# Designing an antibody Fv against a ParE-like toxin

The target is the ParE-like toxin of a Cupriavidus toxin/antitoxin system.

Target sequence: MKLLWTPQALKQRIAIRSFIAQHDPIAAVRMERRLNEAAARLLHFPELGTASRCTGAREYVAHEHYRLIYEFNEGVIWIIGIAHTSRRSL

Starting binder, numbered sequentially along each chain: VH: EVQLQQSGAEIVRSGASVKLSCAASGFTYGNPFIHWVKQRPEQGLEWIGWIYLYNGRTAYAPKFQGKATMTADTSSNTAYLQLSRLTSEDTAVYFCNGDVVWFGPSAESYWGQGTTLTVSS VL: DVLMTQTPLSLPVSLGDQASISCRSSQSLLNDFGENLLEWYLQKPGQSPKLLIYKASNRASGVPDRFSGSGSGTDFTLKISRVEAEDLGVYYCFQMYELPLTFGGGTKLEIK

All structures and outcomes here are computed predictions, not laboratory measurements.

## Trial 1

Problem: In VH, Phe33 touches target Thr55 and Leu90, Tyr52 touches target Ile80, and Val101 touches target Leu90. What follows from changing phenylalanine 33 to tyrosine, tyrosine 52 to phenylalanine and valine 101 to isoleucine?

Solution: Computed binding goes up, making this the running best. In a shifted pose, Tyr33 hydrogen-bonds to the backbone of target Gly56 and Ala57, Phe52 packs against target Glu71, Trp78 and Ile80, and Ile101 has no stable partner. Relocating the hydroxyl may help, but no substitution is tested alone.

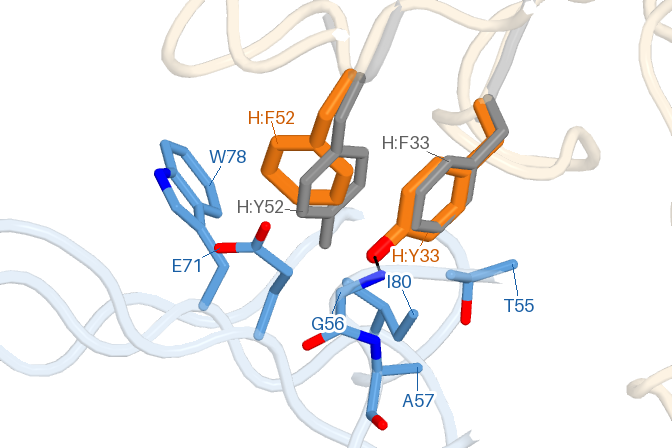
VH phenylalanine 33 to tyrosine and tyrosine 52 to phenylalanine near target Gly56, Ala57 and Ile80, with the old binder overlaid on the new pose (old side chains gray, new orange, target blue). Throughout, dashed lines are the polar contacts of just the one model drawn; the discussion ignores those that don't recur across predictions.

## Trial 2

Problem: VH Gly104 grazes target Arg87, VH Glu108 has no lasting contact, and VL Leu101 rests on target Cys54. How do glycine 104 to methionine, glutamate 108 to proline and leucine 101 to proline fare?

Solution: They bring a predicted gain and are kept. Met104 reaches target Phe19, Pro108 brushes target Arg88, and Pro101 retains the cysteine contact. Methionine suits an aromatic neighbour, and the prolines may stiffen their loops.

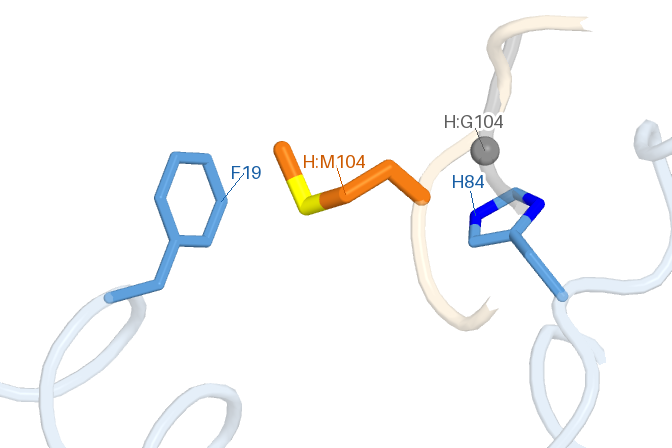
VH glycine 104 to methionine near target Phe19 and His84, with the old binder overlaid on the new pose.

## Trial 3

Problem: VH changes proline 32 to alanine and serine 106 to aspartate; VL changes leucine 30 to valine and aspartate 32 to glutamate. Beforehand, only Asp32, against target Thr50, and Ser106, grazing target Arg87 and Arg88, reach the toxin. What happens?

Solution: The set is predicted to boost binding and carries forward. VL Glu32 hydrogen-bonds to target Thr50, perhaps through its longer reach, while the other three make little or no contact. VH Asn31 also gains hydrogen bonds to target Thr6 and the Ile80 backbone.

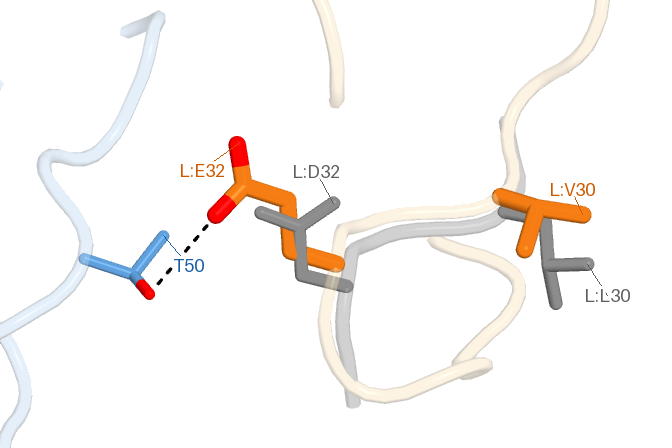
VL aspartate 32 to glutamate and leucine 30 to valine, with target Thr50.

## Trial 4

Problem: VH Gly30 grazes target Gln8 and Gln12, VH Asp106 grazes target Arg87, and VL Phe33 covers target Thr50, Glu59, Val61 and Arg67. What do glycine 30 to serine, aspartate 106 to tyrosine and phenylalanine 33 to tyrosine do?

Solution: Computed binding goes down, so the running best stands. VL Tyr33 bonds to the target Glu59 backbone, but Tyr106 finds no steady partner. Losing the hydrogen bonds of VH Tyr29 and Asn31 may outweigh the addition.

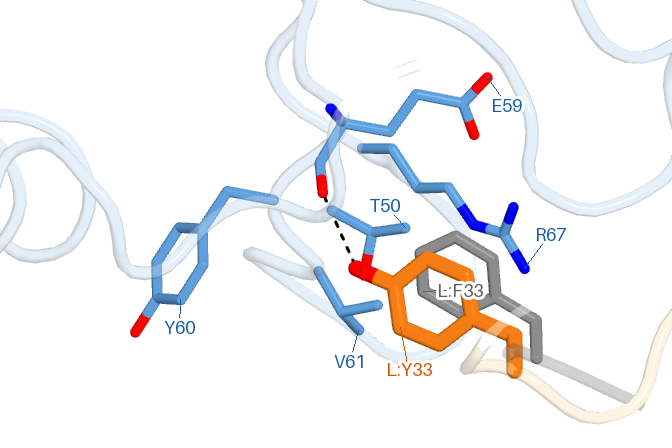
VL phenylalanine 33 to tyrosine near target Thr50, Glu59, Val61 and Arg67.

## Trial 5

Problem: VH Phe52 touches target Ile80, VH Val100 has no stable contact, and VL Pro101 touches target Cys54. What comes of phenylalanine 52 to tryptophan, valine 100 to aspartate and proline 101 to phenylalanine?

Solution: A large predicted loss rules them out. Both new rings keep the old contacts, and Trp52 adds target Ala57, yet VH Asn31 loses target Thr6 and Gln8. The added bulk or charge may disturb neighbouring loops.

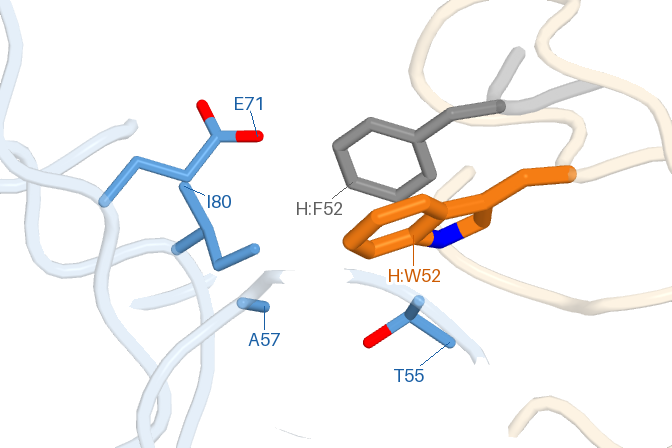
VH phenylalanine 52 to tryptophan near target Ala57 and Ile80.

## Trial 6

Problem: VH Arg57 forms a salt bridge with target Glu71 and bonds to the Thr55 backbone. VH Pro105 touches target His84, and VL Glu32 bonds to target Thr50. How do arginine 57 to threonine, proline 105 to glutamine and glutamate 32 to threonine fare?

Solution: They are predicted to diminish binding and are dropped. Gln105 and Thr32 preserve their contacts, but short, neutral Thr57 disengages, making the missing salt bridge a likely cause.

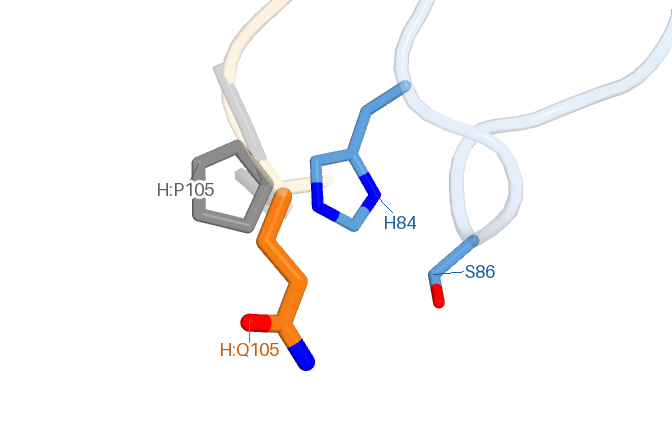
VH proline 105 to glutamine near target His84 and Ser86.

## Trial 7

Problem: VH Phe103 lies against target helix residues Gln12, Ala15 and Ile16, while VL Phe94 has no steady target partner. What follows from phenylalanine 103 to leucine and phenylalanine 94 to leucine?

Solution: The pair is predicted to be deleterious and is discarded. Leu103 trades target Ala15 for Tyr66 and Ile82. A flat ring may fit the helix better, though Leu94 could instead alter the antibody's internal packing.

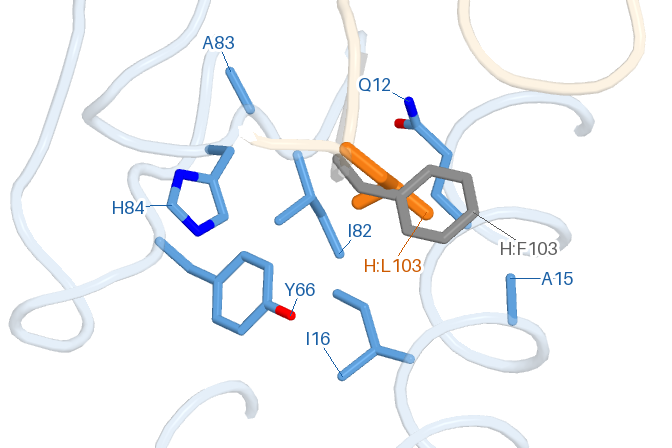
VH phenylalanine 103 to leucine among target Gln12, Ala15, Ile16, Tyr66 and Ile82.

## Trial 8

Problem: In VH, Asp99 pairs with target Arg88, Phe103 meets the target helix, and Pro105 touches target His84. What do aspartate 99 to glutamine, phenylalanine 103 to lysine and proline 105 to phenylalanine do?

Solution: Computed binding falls, and none is kept. Gln99 bonds to the target Ser89 backbone, Lys103 leaves the helix, and Phe105 stays on target His84. New hydrogen bonds probably cannot repay a lost salt bridge and lost hydrophobic packing.

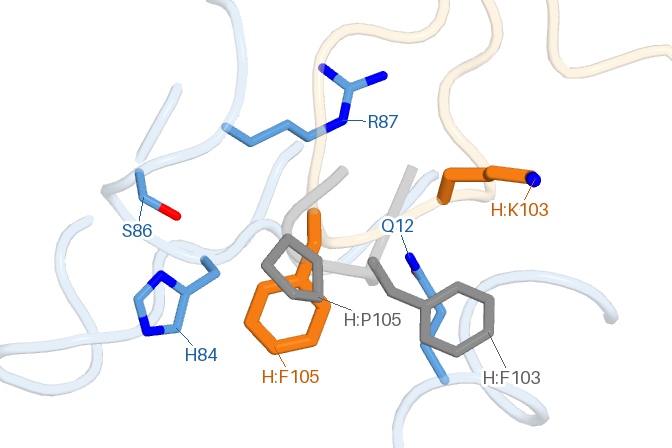
VH phenylalanine 103 to lysine and proline 105 to phenylalanine near target Gln12, His84 and Arg87, with the old binder overlaid on the new pose.

## Trial 9

Problem: VH Phe52 and Pro105 touch target Ile80 and His84, respectively. What comes of phenylalanine 52 to asparagine and proline 105 to leucine?

Solution: Computed binding drops sharply, leaving the running best unchanged. Leu105 keeps its contact, while Asn52 exchanges its packing for a hydrogen bond to target Glu71, and VH Asn31 loses its bonds. Nonpolar target Ile80 may need a nonpolar partner.

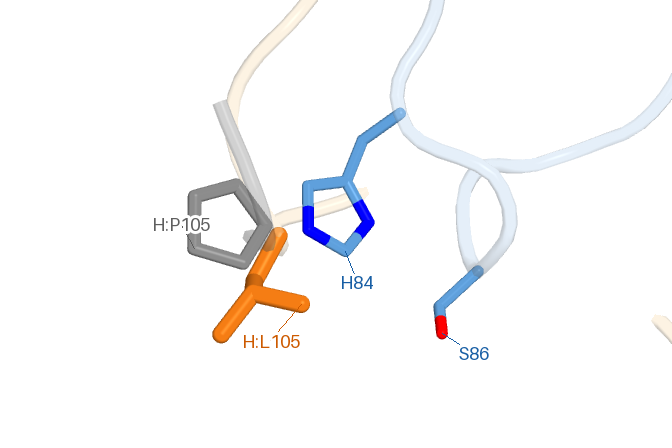
VH proline 105 to leucine near target His84 and Ser86.

## Trial 10

Problem: VH Arg57 engages target Glu71 and Thr55, and VH Pro105 rests on target His84. How do arginine 57 to tyrosine and proline 105 to isoleucine fare?

Solution: The predicted loss is large, and both are dropped. The complex cannot be modelled reliably, so contacts offer no explanation, although tyrosine lacks the charge for a salt bridge.

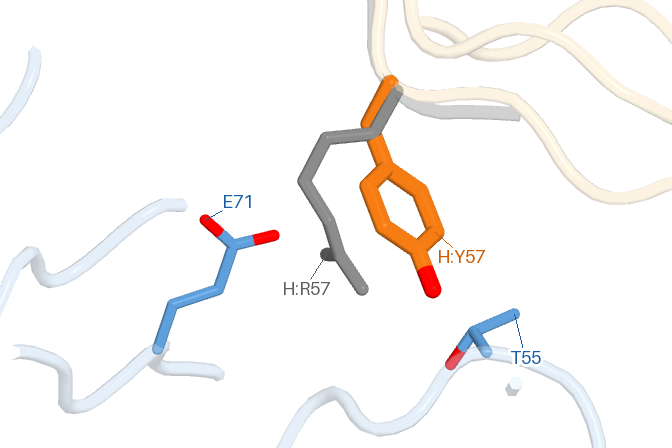
VH arginine 57 to tyrosine near target Thr55 and Glu71, with the variant overlaid on the earlier pose.

## Trial 11

Problem: VH Tyr29 contacts target Lys11 and Gln12; VH Trp50, target Cys54 and Thr55; VL Tyr54, target Ser86 and Arg88; and VL Tyr97, target Arg53. What follows from tyrosine 29 to histidine, tryptophan 50 to serine, tyrosine 54 to serine and tyrosine 97 to leucine?

Solution: The set is predicted to be strongly deleterious and is discarded. At these positions, only the backbone bond from His29 to target Gln12 survives. The smaller side chains probably cannot span the gaps.

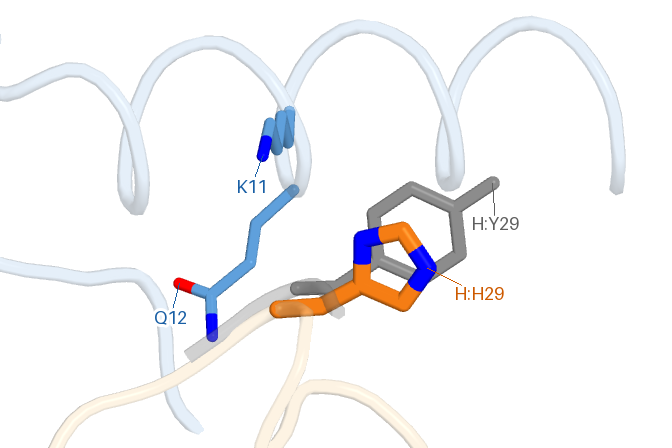
VH tyrosine 29 to histidine near target Lys11 and Gln12.

## Trial 12

Problem: In VH, Tyr33 packs against target Thr55 and Leu90, and Ile101 against target Ile69, Ile80 and Gly81; Gly30 and Ala107 make little or no contact. What do glycine 30 to phenylalanine, tyrosine 33 to valine, isoleucine 101 to tryptophan and alanine 107 to tyrosine do?

Solution: Computed binding goes down steeply, so none is retained. Val33 disengages, although Trp101 reaches target Ala83 and Leu90, and Tyr107 meets target Arg87 and Arg88. Losing the Tyr33 ring may cost more than the added packing returns.

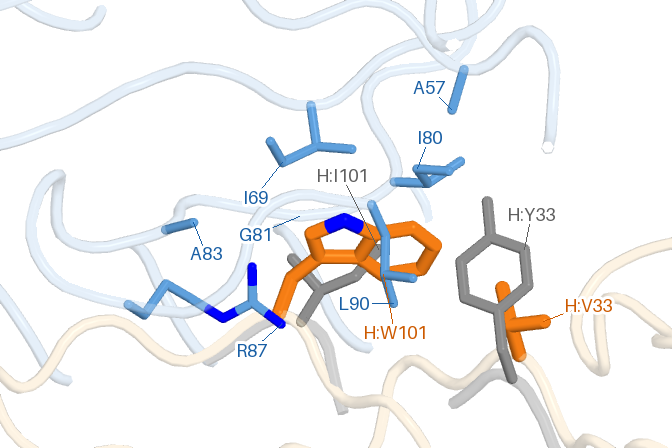
VH isoleucine 101 to tryptophan and tyrosine 33 to valine near target Ile69, Ile80, Ala83 and Leu90.

## Trial 13

Problem: In VH, Asn31 contacts target Thr6, Gln8 and Ile80, Pro105 touches target His84, and Asp106 grazes target Arg87. What comes of asparagine 31 to histidine, proline 105 to leucine and aspartate 106 to glutamate?

Solution: A predicted loss leaves the running best in place. His31 keeps the same neighbours but lacks the bond to the target Ile80 backbone; Leu105 holds its contact and Glu106 has none. The missing bond or lost proline rigidity may be responsible.

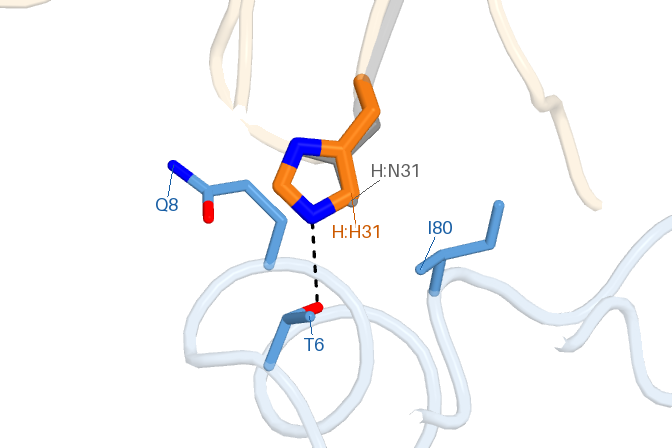
VH asparagine 31 to histidine near target Thr6, Gln8 and Ile80.

## Trial 14

Problem: VH Tyr33 touches target Thr55 and Leu90; VH Tyr54, target Thr6 and Pro7; and VL Tyr54, target Ser86 and Arg88. How do VH tyrosine 33 to asparagine, VH tyrosine 54 to histidine and VL tyrosine 54 to asparagine fare?

Solution: They are predicted to diminish binding greatly and are dropped. Asn33 only skims its partners, His54 turns to target Glu71 and Ile80, and Asn54 keeps just the target Ser86 backbone bond. Lost aromatic packing is a plausible cause.

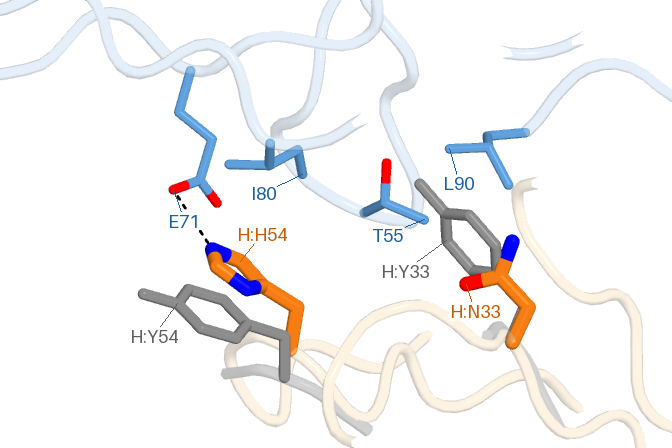
VH tyrosine 54 to histidine and tyrosine 33 to asparagine near target Thr55, Glu71, Ile80 and Leu90, with the old binder overlaid on the new pose.

## Trial 15

Problem: VH Met104 touches target Phe19, and VL Glu39 forms a salt bridge with target Arg88. What follows from methionine 104 to histidine and glutamate 39 to glutamine?

Solution: Computed binding declines, and neither is kept. Both new residues retain their packing, but neutral Gln39 cannot form the salt bridge, which probably contributes.

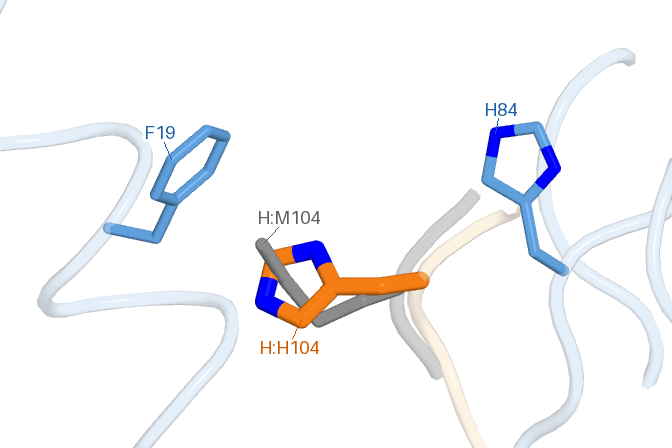
VH methionine 104 to histidine near target Phe19 and His84.

## Trial 16

Problem: VH Gly30 grazes target Gln8 and Gln12, and VL Phe33 covers target Thr50, Glu59, Val61 and Arg67. What do glycine 30 to methionine and phenylalanine 33 to asparagine do?

Solution: The pair is predicted to be beneficial and joins the running best. VL Asn33 gives up broad packing but hydrogen-bonds to target Thr50, perhaps suiting this largely polar patch. Met30 makes only glancing contact, yet may act indirectly, since neighbouring VH Asn31 gains a bond to target Gln8.

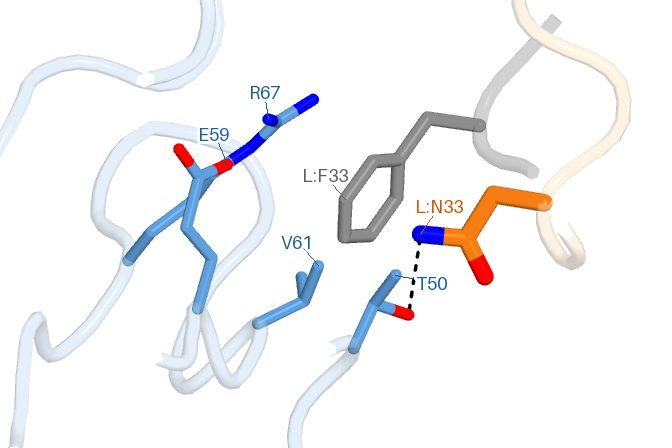
VL phenylalanine 33 to asparagine near target Thr50, Glu59, Val61 and Arg67.

## Trial 17

Problem: VH Trp102 packs against target Gln12, and its backbone bonds to target His84 and Arg87. VH Met30, Val100 and Met104 only brush the toxin. What comes of methionine 30 to glycine, valine 100 to proline, tryptophan 102 to tyrosine and methionine 104 to serine?

Solution: A large predicted loss excludes the set. Tyr102 keeps only the target His84 bond, while the Pro100 backbone bonds to target Arg87. Reduced contact with the target helix may be the cause.

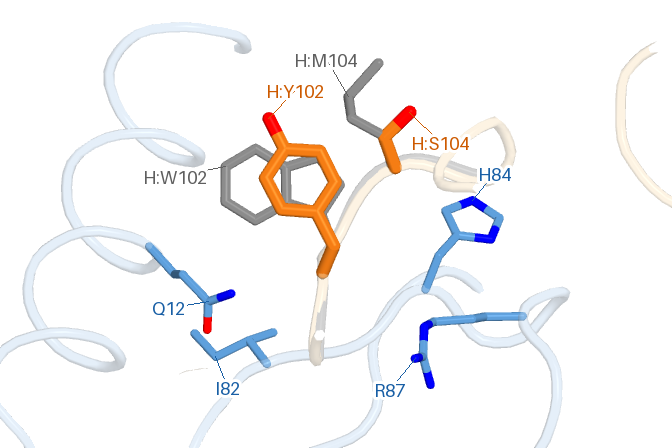
VH tryptophan 102 to tyrosine and methionine 104 to serine near target Gln12, His84 and Arg87.

## What the target wants

The overall best design comes from trial 16 and combines the substitutions of trials 1, 2, 3 and 16. Its predicted binding is far better than the starting design's, and its interface is modelled with confidence.

Final design: VH: EVQLQQSGAEIVRSGASVKLSCAASGFTYMNAYIHWVKQRPEQGLEWIGWIFLYNGRTAYAPKFQGKATMTADTSSNTAYLQLSRLTSEDTAVYFCNGDVIWFMPDAPSYWGQGTTLTVSS VL: DVLMTQTPLSLPVSLGDQASISCRSSQSLVNENGENLLEWYLQKPGQSPKLLIYKASNRASGVPDRFSGSGSGTDFTLKISRVEAEDLGVYYCFQMYELPPTFGGGTKLEIK

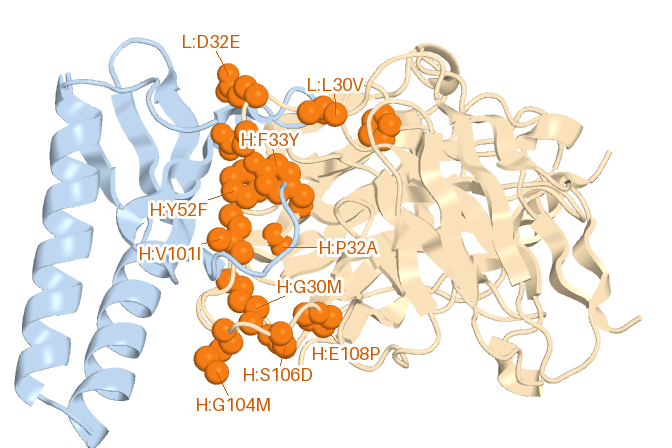
The final complex, with the target pale blue, the binder pale orange and side chains that differ from the start as orange spheres.

Because substitutions come in groups, preferences at single positions are inferences. The predictions favor a hydrophobic third VH loop: Ile101 on target Ile69, Ile80, Gly81 and Leu90, with Trp102 and Phe103 against the target helix and their backbones paired with target His84 and Ile82. Every set replacing VH Pro105 lowers computed binding, even when its packing survives.

Around this centre, they favor aromatic rings at VH 29, 33, 50, 52 and 54 and VL 54 and 97, plus small hydrogen-bonding asparagines at VH 31 and VL 33. They also favor complementary charges: VH Arg57 for target Glu71, and VH Asp99 and VL Glu39 for target Arg88. VL Glu35 and Glu98 pair with target Arg67 and Arg53, respectively, but are never varied.

The predictions argue against neutralizing salt bridges, shrinking those aromatic anchors, or adding bulk merely to make more contacts.